Mutational trials of a nanobody against a shrimp cystatin-like protein

A single tyrosine marks the binding site on the cystatin-like protein of Penaeus vannamei. It sits on a strand near a helical face rich in glutamate and glutamine, with loops bordering the site. All structures and binding effects described here are computed, and none is measured.

Target sequence: MMMTGGISDAKPFSEEVQQLLEAVKSELEEKLGKKLDRFQLVSYKTQVVAGTNYFAKMDIGGEELVHMRVYRNLQGEVSLHSHQHPKTREEDIEYF

Starting nanobody (VHH) sequence: QVQLQESGGGLEQAGDSLRLSCAASGLTENILMMGWFRQAPGKEREFVAYITYRDGSTYYTNSVKGRFTISRDNAKNTVYLQMNSLKPEDTAVYYCARWVTERRGGWVKIYRYWGQGTQVTVSS

Predicted starting complex, target first:
Amino acid sequence: MMMTGGISDAKPFSEEVQQLLEAVKSELEEKLGKKLDRFQLVSYKTQVVAGTNYFAKMDIGGEELVHMRVYRNLQGEVSLHSHQHPKTREEDIEYF
Amino acid sequence: QVQLQESGGGLEQAGDSLRLSCAASGLTENILMMGWFRQAPGKEREFVAYITYRDGSTYYTNSVKGRFTISRDNAKNTVYLQMNSLKPEDTAVYYCARWVTERRGGWVKIYRYWGQGTQVTVSS
């Protein structure tokens, strides 16, 4: 069964979540092949596991968005798992 | 060991301006971002603004947008908060914050350090 349970509804901007995403921004830039002058969390969803998966919609400027999946373990360490690009503002966050 | 020291707090009248400074001594590497929080009497400490160390990107909580400006001087290891058009609701102890990272095998740990706070009081 594809996992669709346990993922939250969309949540608005959170400073705490923004900081987690800033910590892995450079790795995302590397994967995108470009530097991001804008990197603004629009919304996110969470999934509780042994830790938390964050699925975040990021405004990167120029009407261009990225969805990021970031894992935060129980020790508070974060890792960039995967991303989807390009995305539009209207596209909803889905599991990936 | 990072030590953060705020300065510039004081008593102002509504509509006035005030500039806060926060100088850091100690850890100057792996800085992710710097910012300001505030705590009004009887309330939880709330986020005000941050600025990223490397590229200077900023974010402001809604209640201060257009009135407050965060900036930094990386050479002086200092972050500033310019507070214009002050309101009585801005009355709080303002704390500077610094986020640093430690990276290990694809993992990032984030440490946040706090200053001691500086009082801002705005009377009508």

Numbering runs sequentially along each chain. At the start, the binder's CDR1 and CDR2 lie mainly against the helical face, while CDR3 reaches from that face to the strands around target Y71. Mutations are always in the binder, and each trial is compared with the parent sequence, the best design up to that point.

In trial 1, R103M with V108F in CDR3 greatly weakens predicted binding. In the parent, R103 hydrogen-bonds to the backbone of target A23, while V108 packs on A23 and pairs its backbone with target V78. Methionine lacks arginine's hydrogen-bond donors and phenylalanine needs more room than valine, but the variant has no reliable pose to show which matters.

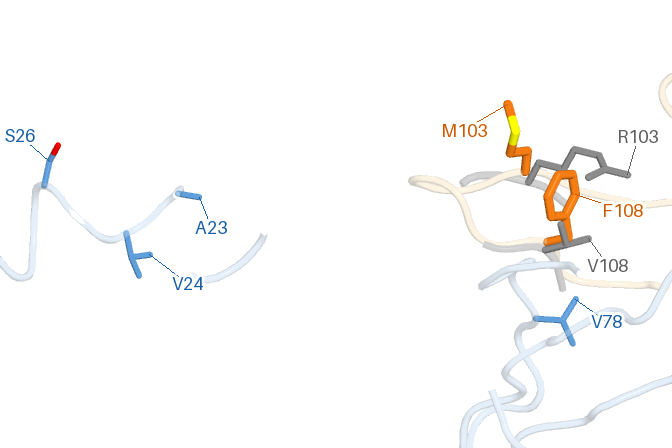
V108F and R103M near target A23, V24, S26 and V78, with old side chains in gray, new ones in orange and target residues in blue. Here and below, any dashes link polar atoms that lie close in one sampled model; the discussion ignores those that don't recur across predictions.

Trial 2 places Y50W, I110V and R112M on the binder, and predicted binding is down against the parent sequence. Y50 in CDR2 originally rests on target Q18; in CDR3, I110 lies against target L20 and A23, and R112 grazes Q19. The variant cannot be placed with confidence, so crowding by tryptophan and poorer filling by valine remain conjectures.

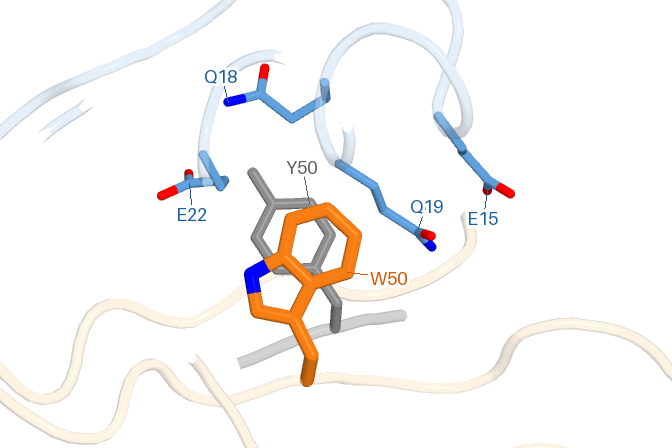
Y50W with target E15, Q18, Q19 and E22.

With L32I in CDR1 and Y59W in CDR2, the complex in trial 3 is predicted to hold about as well as before. I32 keeps leucine's contacts with target E22 and A23, as suits a similar aliphatic side chain. W59 retains target F13 but loses Q40. Elsewhere, binder T101 meets A23, and R103 trades its hydrogen bond for a salt bridge with target E27. These changes may offset one another, and the parent is kept.

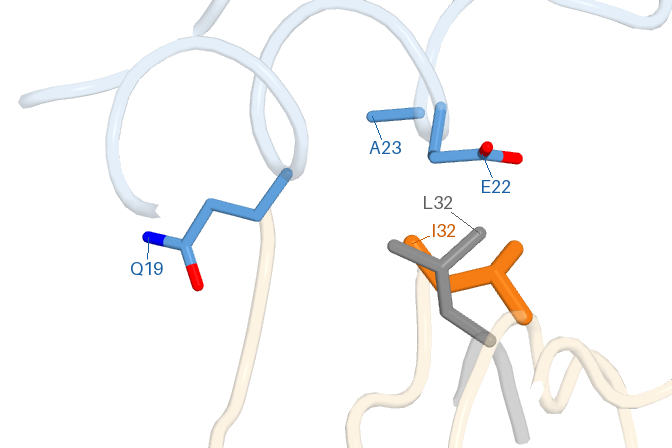
L32I beside target Q19, E22 and A23.

When it comes to L32I, G106S and V108G in trial 4, predicted binding gets much worse, with no dependable pose. The parent's G106 and V108 make backbone hydrogen bonds to target S79 and V78, respectively. Since L32I is tolerated in trial 3, suspicion falls on the CDR3 pair. Glycine at 108 removes the side chain against target A23 and may loosen the backbone pairing.

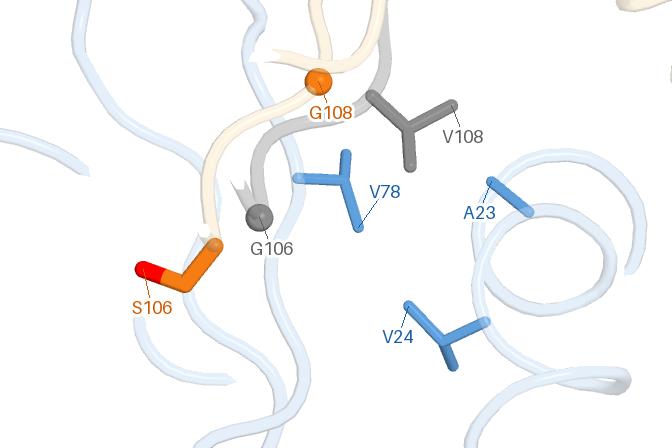
V108G and G106S with target A23, V24 and V78.

Trial 5 combines Y50W, R54K and S57E in CDR2, a large predicted regression from the parent sequence. R54K preserves a positive charge that sits near target K35, and S57E adds a negative one where serine brushes target D37. Repulsion from D37 is plausible, as is crowding by W50 at target Q18, but the variant's placement is too uncertain to decide.

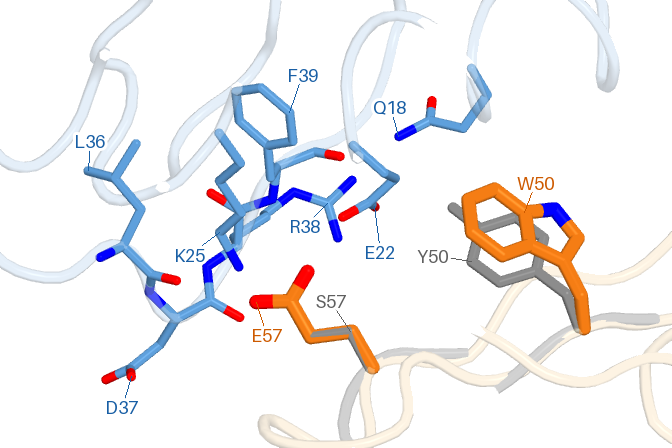
Y50W and S57E, overlaid on the earlier pose, with target Q18, E22, K25 and D37.

The W99R and I110V form in trial 6 is predicted to perform far worse than the parent sequence, and it yields no trustworthy pose. W99 in CDR3 both packs against target Q19 and hydrogen-bonds to it. Arginine can donate hydrogen bonds but lacks the broad ring, while valine shortens the side chain facing target L20 and A23. Either loss could loosen the hold on the helix.

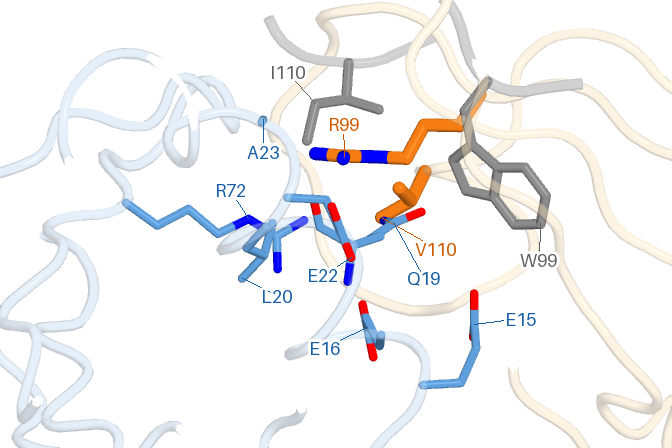
W99R and I110V, overlaid on the earlier pose, with target E15, Q19, L20 and A23.

In trial 7, Y59Q with V108F weakens predicted binding. Q59 still meets target F13, adds Q18 and hydrogen-bonds to Q40. F108 keeps the backbone pairing with target V78, but its side chain lies on V24 instead of A23. Binder R54 gains a hydrogen bond to target S26, while R103 loses its bond to A23. The new polar contacts may not repay the loss of the ring at 59 or the added bulk at 108.

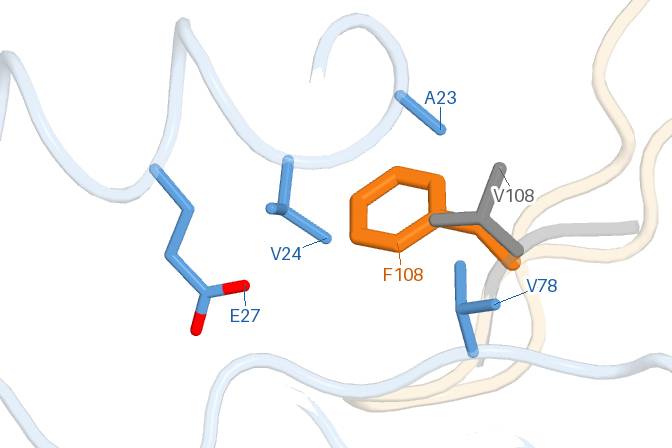
V108F among target A23, V24, E27 and V78.

Trial 8 puts Y50F and W107F on the binder, and predicted binding is up. F50 keeps target Q18 and adds Q19. F107 in CDR3 covers the same target patch as tryptophan: Y71, N73, E77, V78 and S79. Plain phenyl rings thus appear sufficient at both positions, although the gain cannot be assigned to either. Both mutations enter the parent sequence.

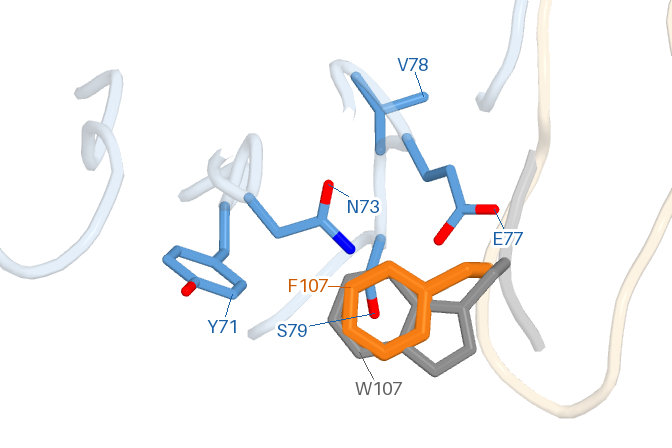
W107F against target Y71, N73, E77, V78 and S79.

Owing to L32H and W99T, the modelled complex in trial 9 weakens. H32 stays against target E22 but exchanges packing on A23 for a hydrogen bond to its backbone. T99 keeps a hydrogen bond to target Q19 without tryptophan's packing. Binder R112 gains a salt bridge to target E15 and a hydrogen bond to Q19, while T52 leaves E22. Added polar bonds seem a poor substitute for side chains that cover the helix.

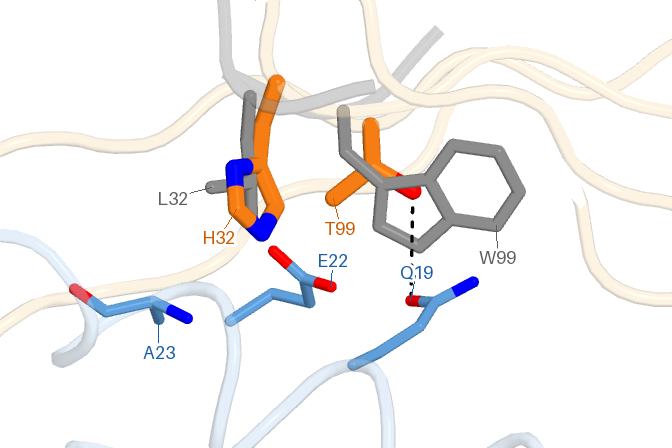
L32H and W99T with target Q19, E22 and A23.

As for T52R, R54Y and R103Y in trial 10, predicted binding gets far worse. R52 in CDR2 keeps threonine's packing on target E22 and adds a salt bridge to it and a hydrogen bond to the F39 backbone, but it approaches the positive K25. Y54 escapes arginine's repulsion from target K25 and K35 yet gives up a salt bridge with E29. Position 103 makes only glancing contact before and after. Binder F50 gains target E22, but Y59 loses Q18 and its hydrogen bond to E22, suggesting that the mutations disturb neighbouring contacts.

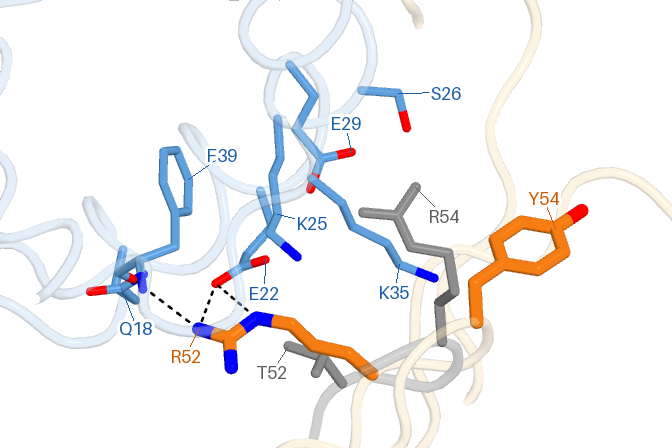
T52R and R54Y with target E22, K25, E29, K35 and F39.

Trial 11, T52A with D55E in CDR2, is a large predicted regression. Alanine no longer makes threonine's contact with target E22. E55 keeps the salt bridge to target K25, but its acidic neighbour is now E22 instead of E29. Binder Y59 loses target F13 and a hydrogen bond to Q18, while F37 gains E15 and S57 bonds to the D37 backbone. Side-chain length probably matters among these closely spaced charges.

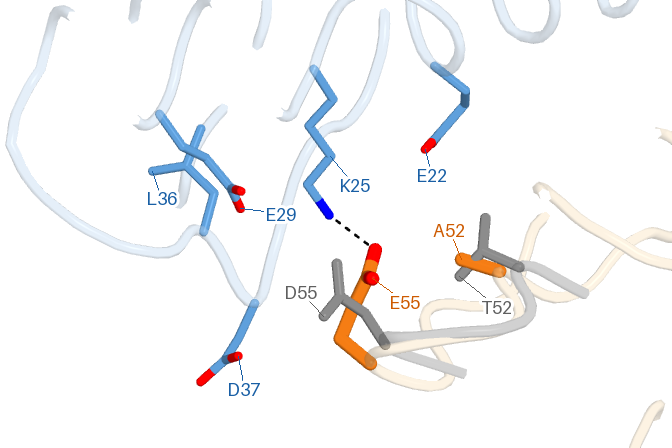
D55E and T52A near target E22, K25, E29 and D37.

The Y59F and Y111E form in trial 12 is predicted to perform better than the parent sequence. Without the hydroxyl, F59 drops tyrosine's hydrogen bonds to target Q18, E22 and the F39 backbone, but it stays on F13 and Q18 and adds Q40. The ring may therefore matter more than those bonds. Position 111 in CDR3 has no stable target contact in either form, so contacts cannot explain any share it has in the gain. Both mutations are carried forward.

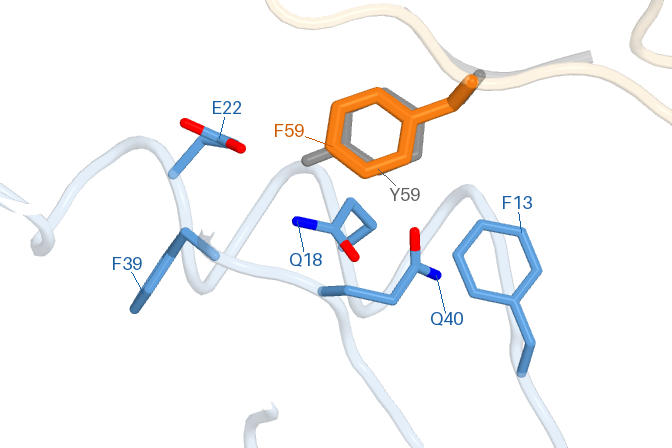
Y59F with target F13, Q18, E22, F39 and Q40.

In trial 13, L32Y, D55W and I110L together greatly weaken predicted binding and leave the pose unresolved. Tyrosine enlarges the residue against target E22 and A23, and leucine reshapes the one against L20 and A23. Tryptophan removes the charge that pairs with target K25, though also the repulsion from E29. Crowding and the lost salt bridge are both possible causes.

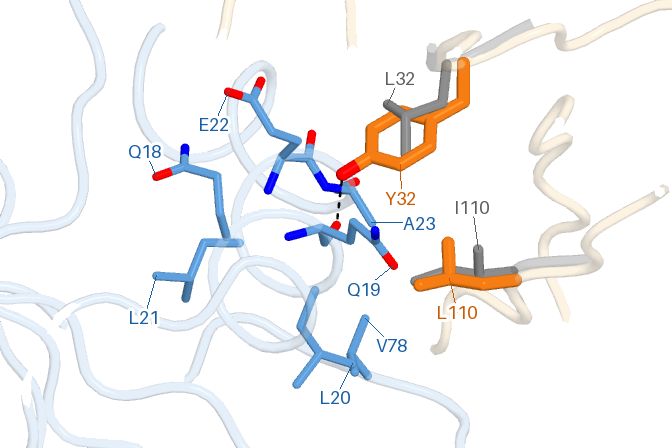
L32Y and I110L near target Q19, L20, E22 and A23.

Trial 14 introduces F59T, W99E and I110H, and predicted binding is sharply down. The binder adopts a different pose. T59 only skims target G6 and I7, away from F13, Q18 and Q40. E99 leaves target Q19 for a salt bridge with R69, and H110 leaves L20 and A23 to hydrogen-bond with N53 and R69 and rest on Y71. Replacing these hydrophobic residues with polar ones probably removes the support for the original pose.

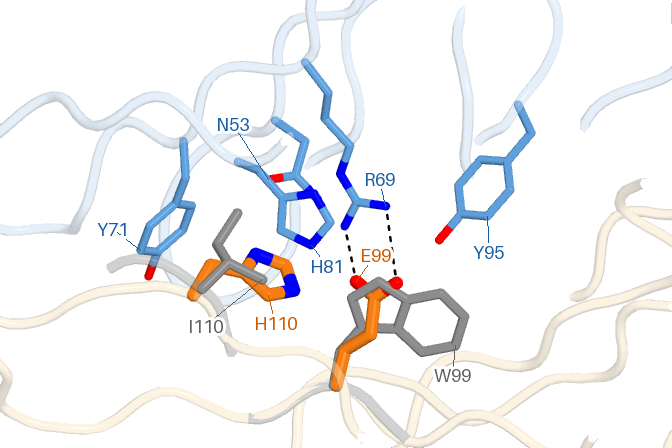
I110H and W99E with target N53, R69 and Y71, the old binder overlaid on the new pose.

With R103H and G106K in CDR3, the complex in trial 15 is expected to stay about as stable as before. R103 only grazes target S26 in this parent, and histidine makes no lasting contact. Position 106 lightly touches target V78 and S79 as either glycine or lysine. Both positions appear peripheral, and the parent is retained.

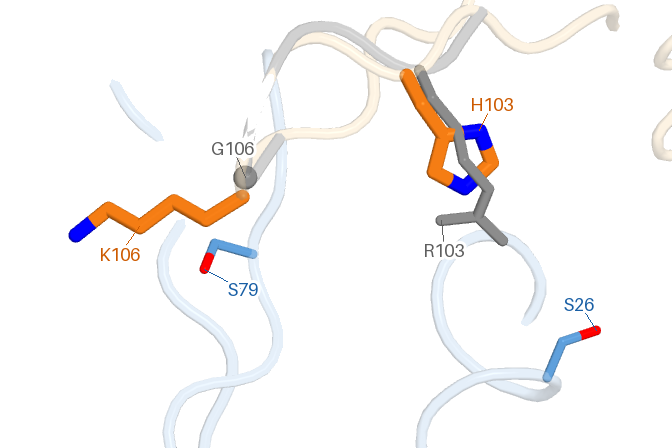
G106K and R103H near target S26 and S79.

Turning to F50N and G106L in trial 16, predicted binding gets much worse, and no credible pose emerges. Asparagine removes the ring that lies on target E15 and Q19 in this parent, while leucine goes at the edge of V78 and S79. Because position 106 accepts lysine in trial 15, the lost ring is the likelier cause, though it is not tested alone.

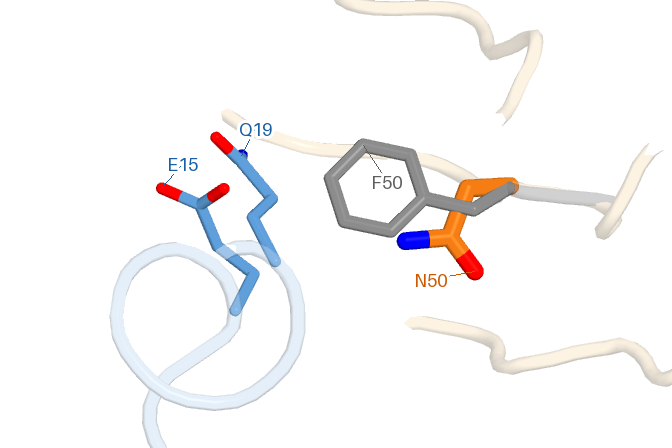
F50N, overlaid on the earlier pose, with target E15 and Q19.

Trial 17, with I31V in CDR1, S57G in CDR2 and G106K in CDR3, is a predicted improvement on the parent sequence. Position 31 has no persistent target contact before or after, G57 gives up serine's faint touch on target D37, and K106 skims V78 and S79 as glycine does. The contacts do not explain the gain. All three mutations are kept.

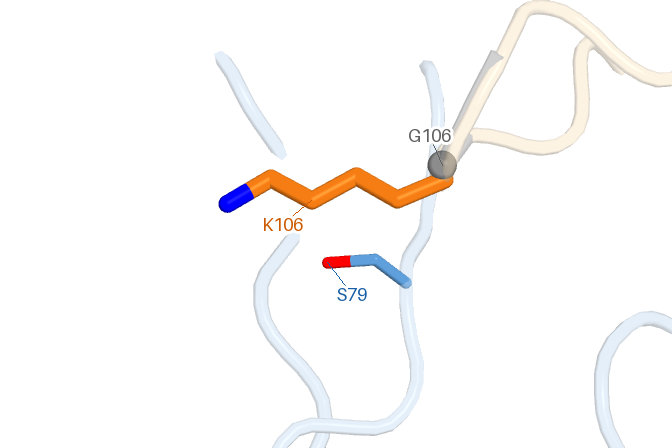
G106K beside target S79.

This design is the best overall. It carries I31V, Y50F, S57G, Y59F, G106K, W107F and Y111E, has a confidently modelled interface, and is predicted to bind far better than the start.

Final sequence: QVQLQESGGGLEQAGDSLRLSCAASGLTENVLMMGWFRQAPGKEREFVAFITYRDGGTFYTNSVKGRFTISRDNAKNTVYLQMNSLKPEDTAVYYCARWVTERRGKFVKIERYWGQGTQVTVSS

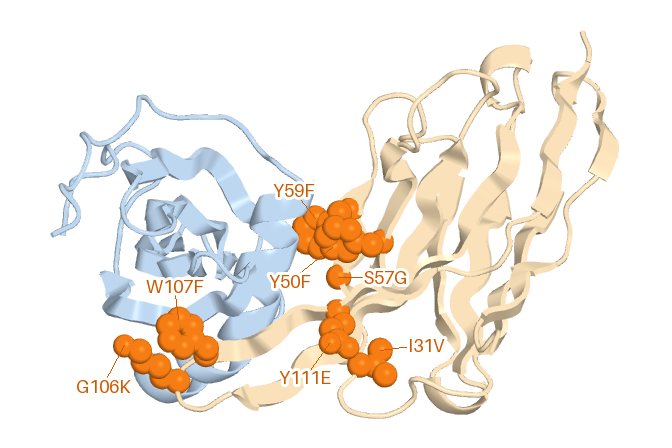
The whole final complex, with the target in pale blue, the binder in pale orange and side chains that differ from the start as orange spheres.

The predictions favor a binder that covers this polar site with aromatic and aliphatic side chains, though no mutation is tested alone. Phenylalanine suits binder position 50 against target E15, Q18 and Q19, position 59 against F13, Q18 and Q40, and position 107 against the Y71 patch. Tryptophan at 99 supplies both packing and a hydrogen bond to target Q19. Leucine or isoleucine at 32 and isoleucine at 110 fit around target A23, and valine at 108 pairs its backbone with V78. Binder M33, T52 and framework F47 complete the cover of the helical face.

Around this core, the best design pairs binder R54 with target E29, D55 with K25, R103 with E27 and R104 with E77, although 103 and 106 tolerate some change. The predictions disfavor combinations that put small or polar residues in place of the hydrophobic core, enlarge positions 50 or 108, or alter the size and charge of 52, 54 and 55, even when new hydrogen bonds or salt bridges form.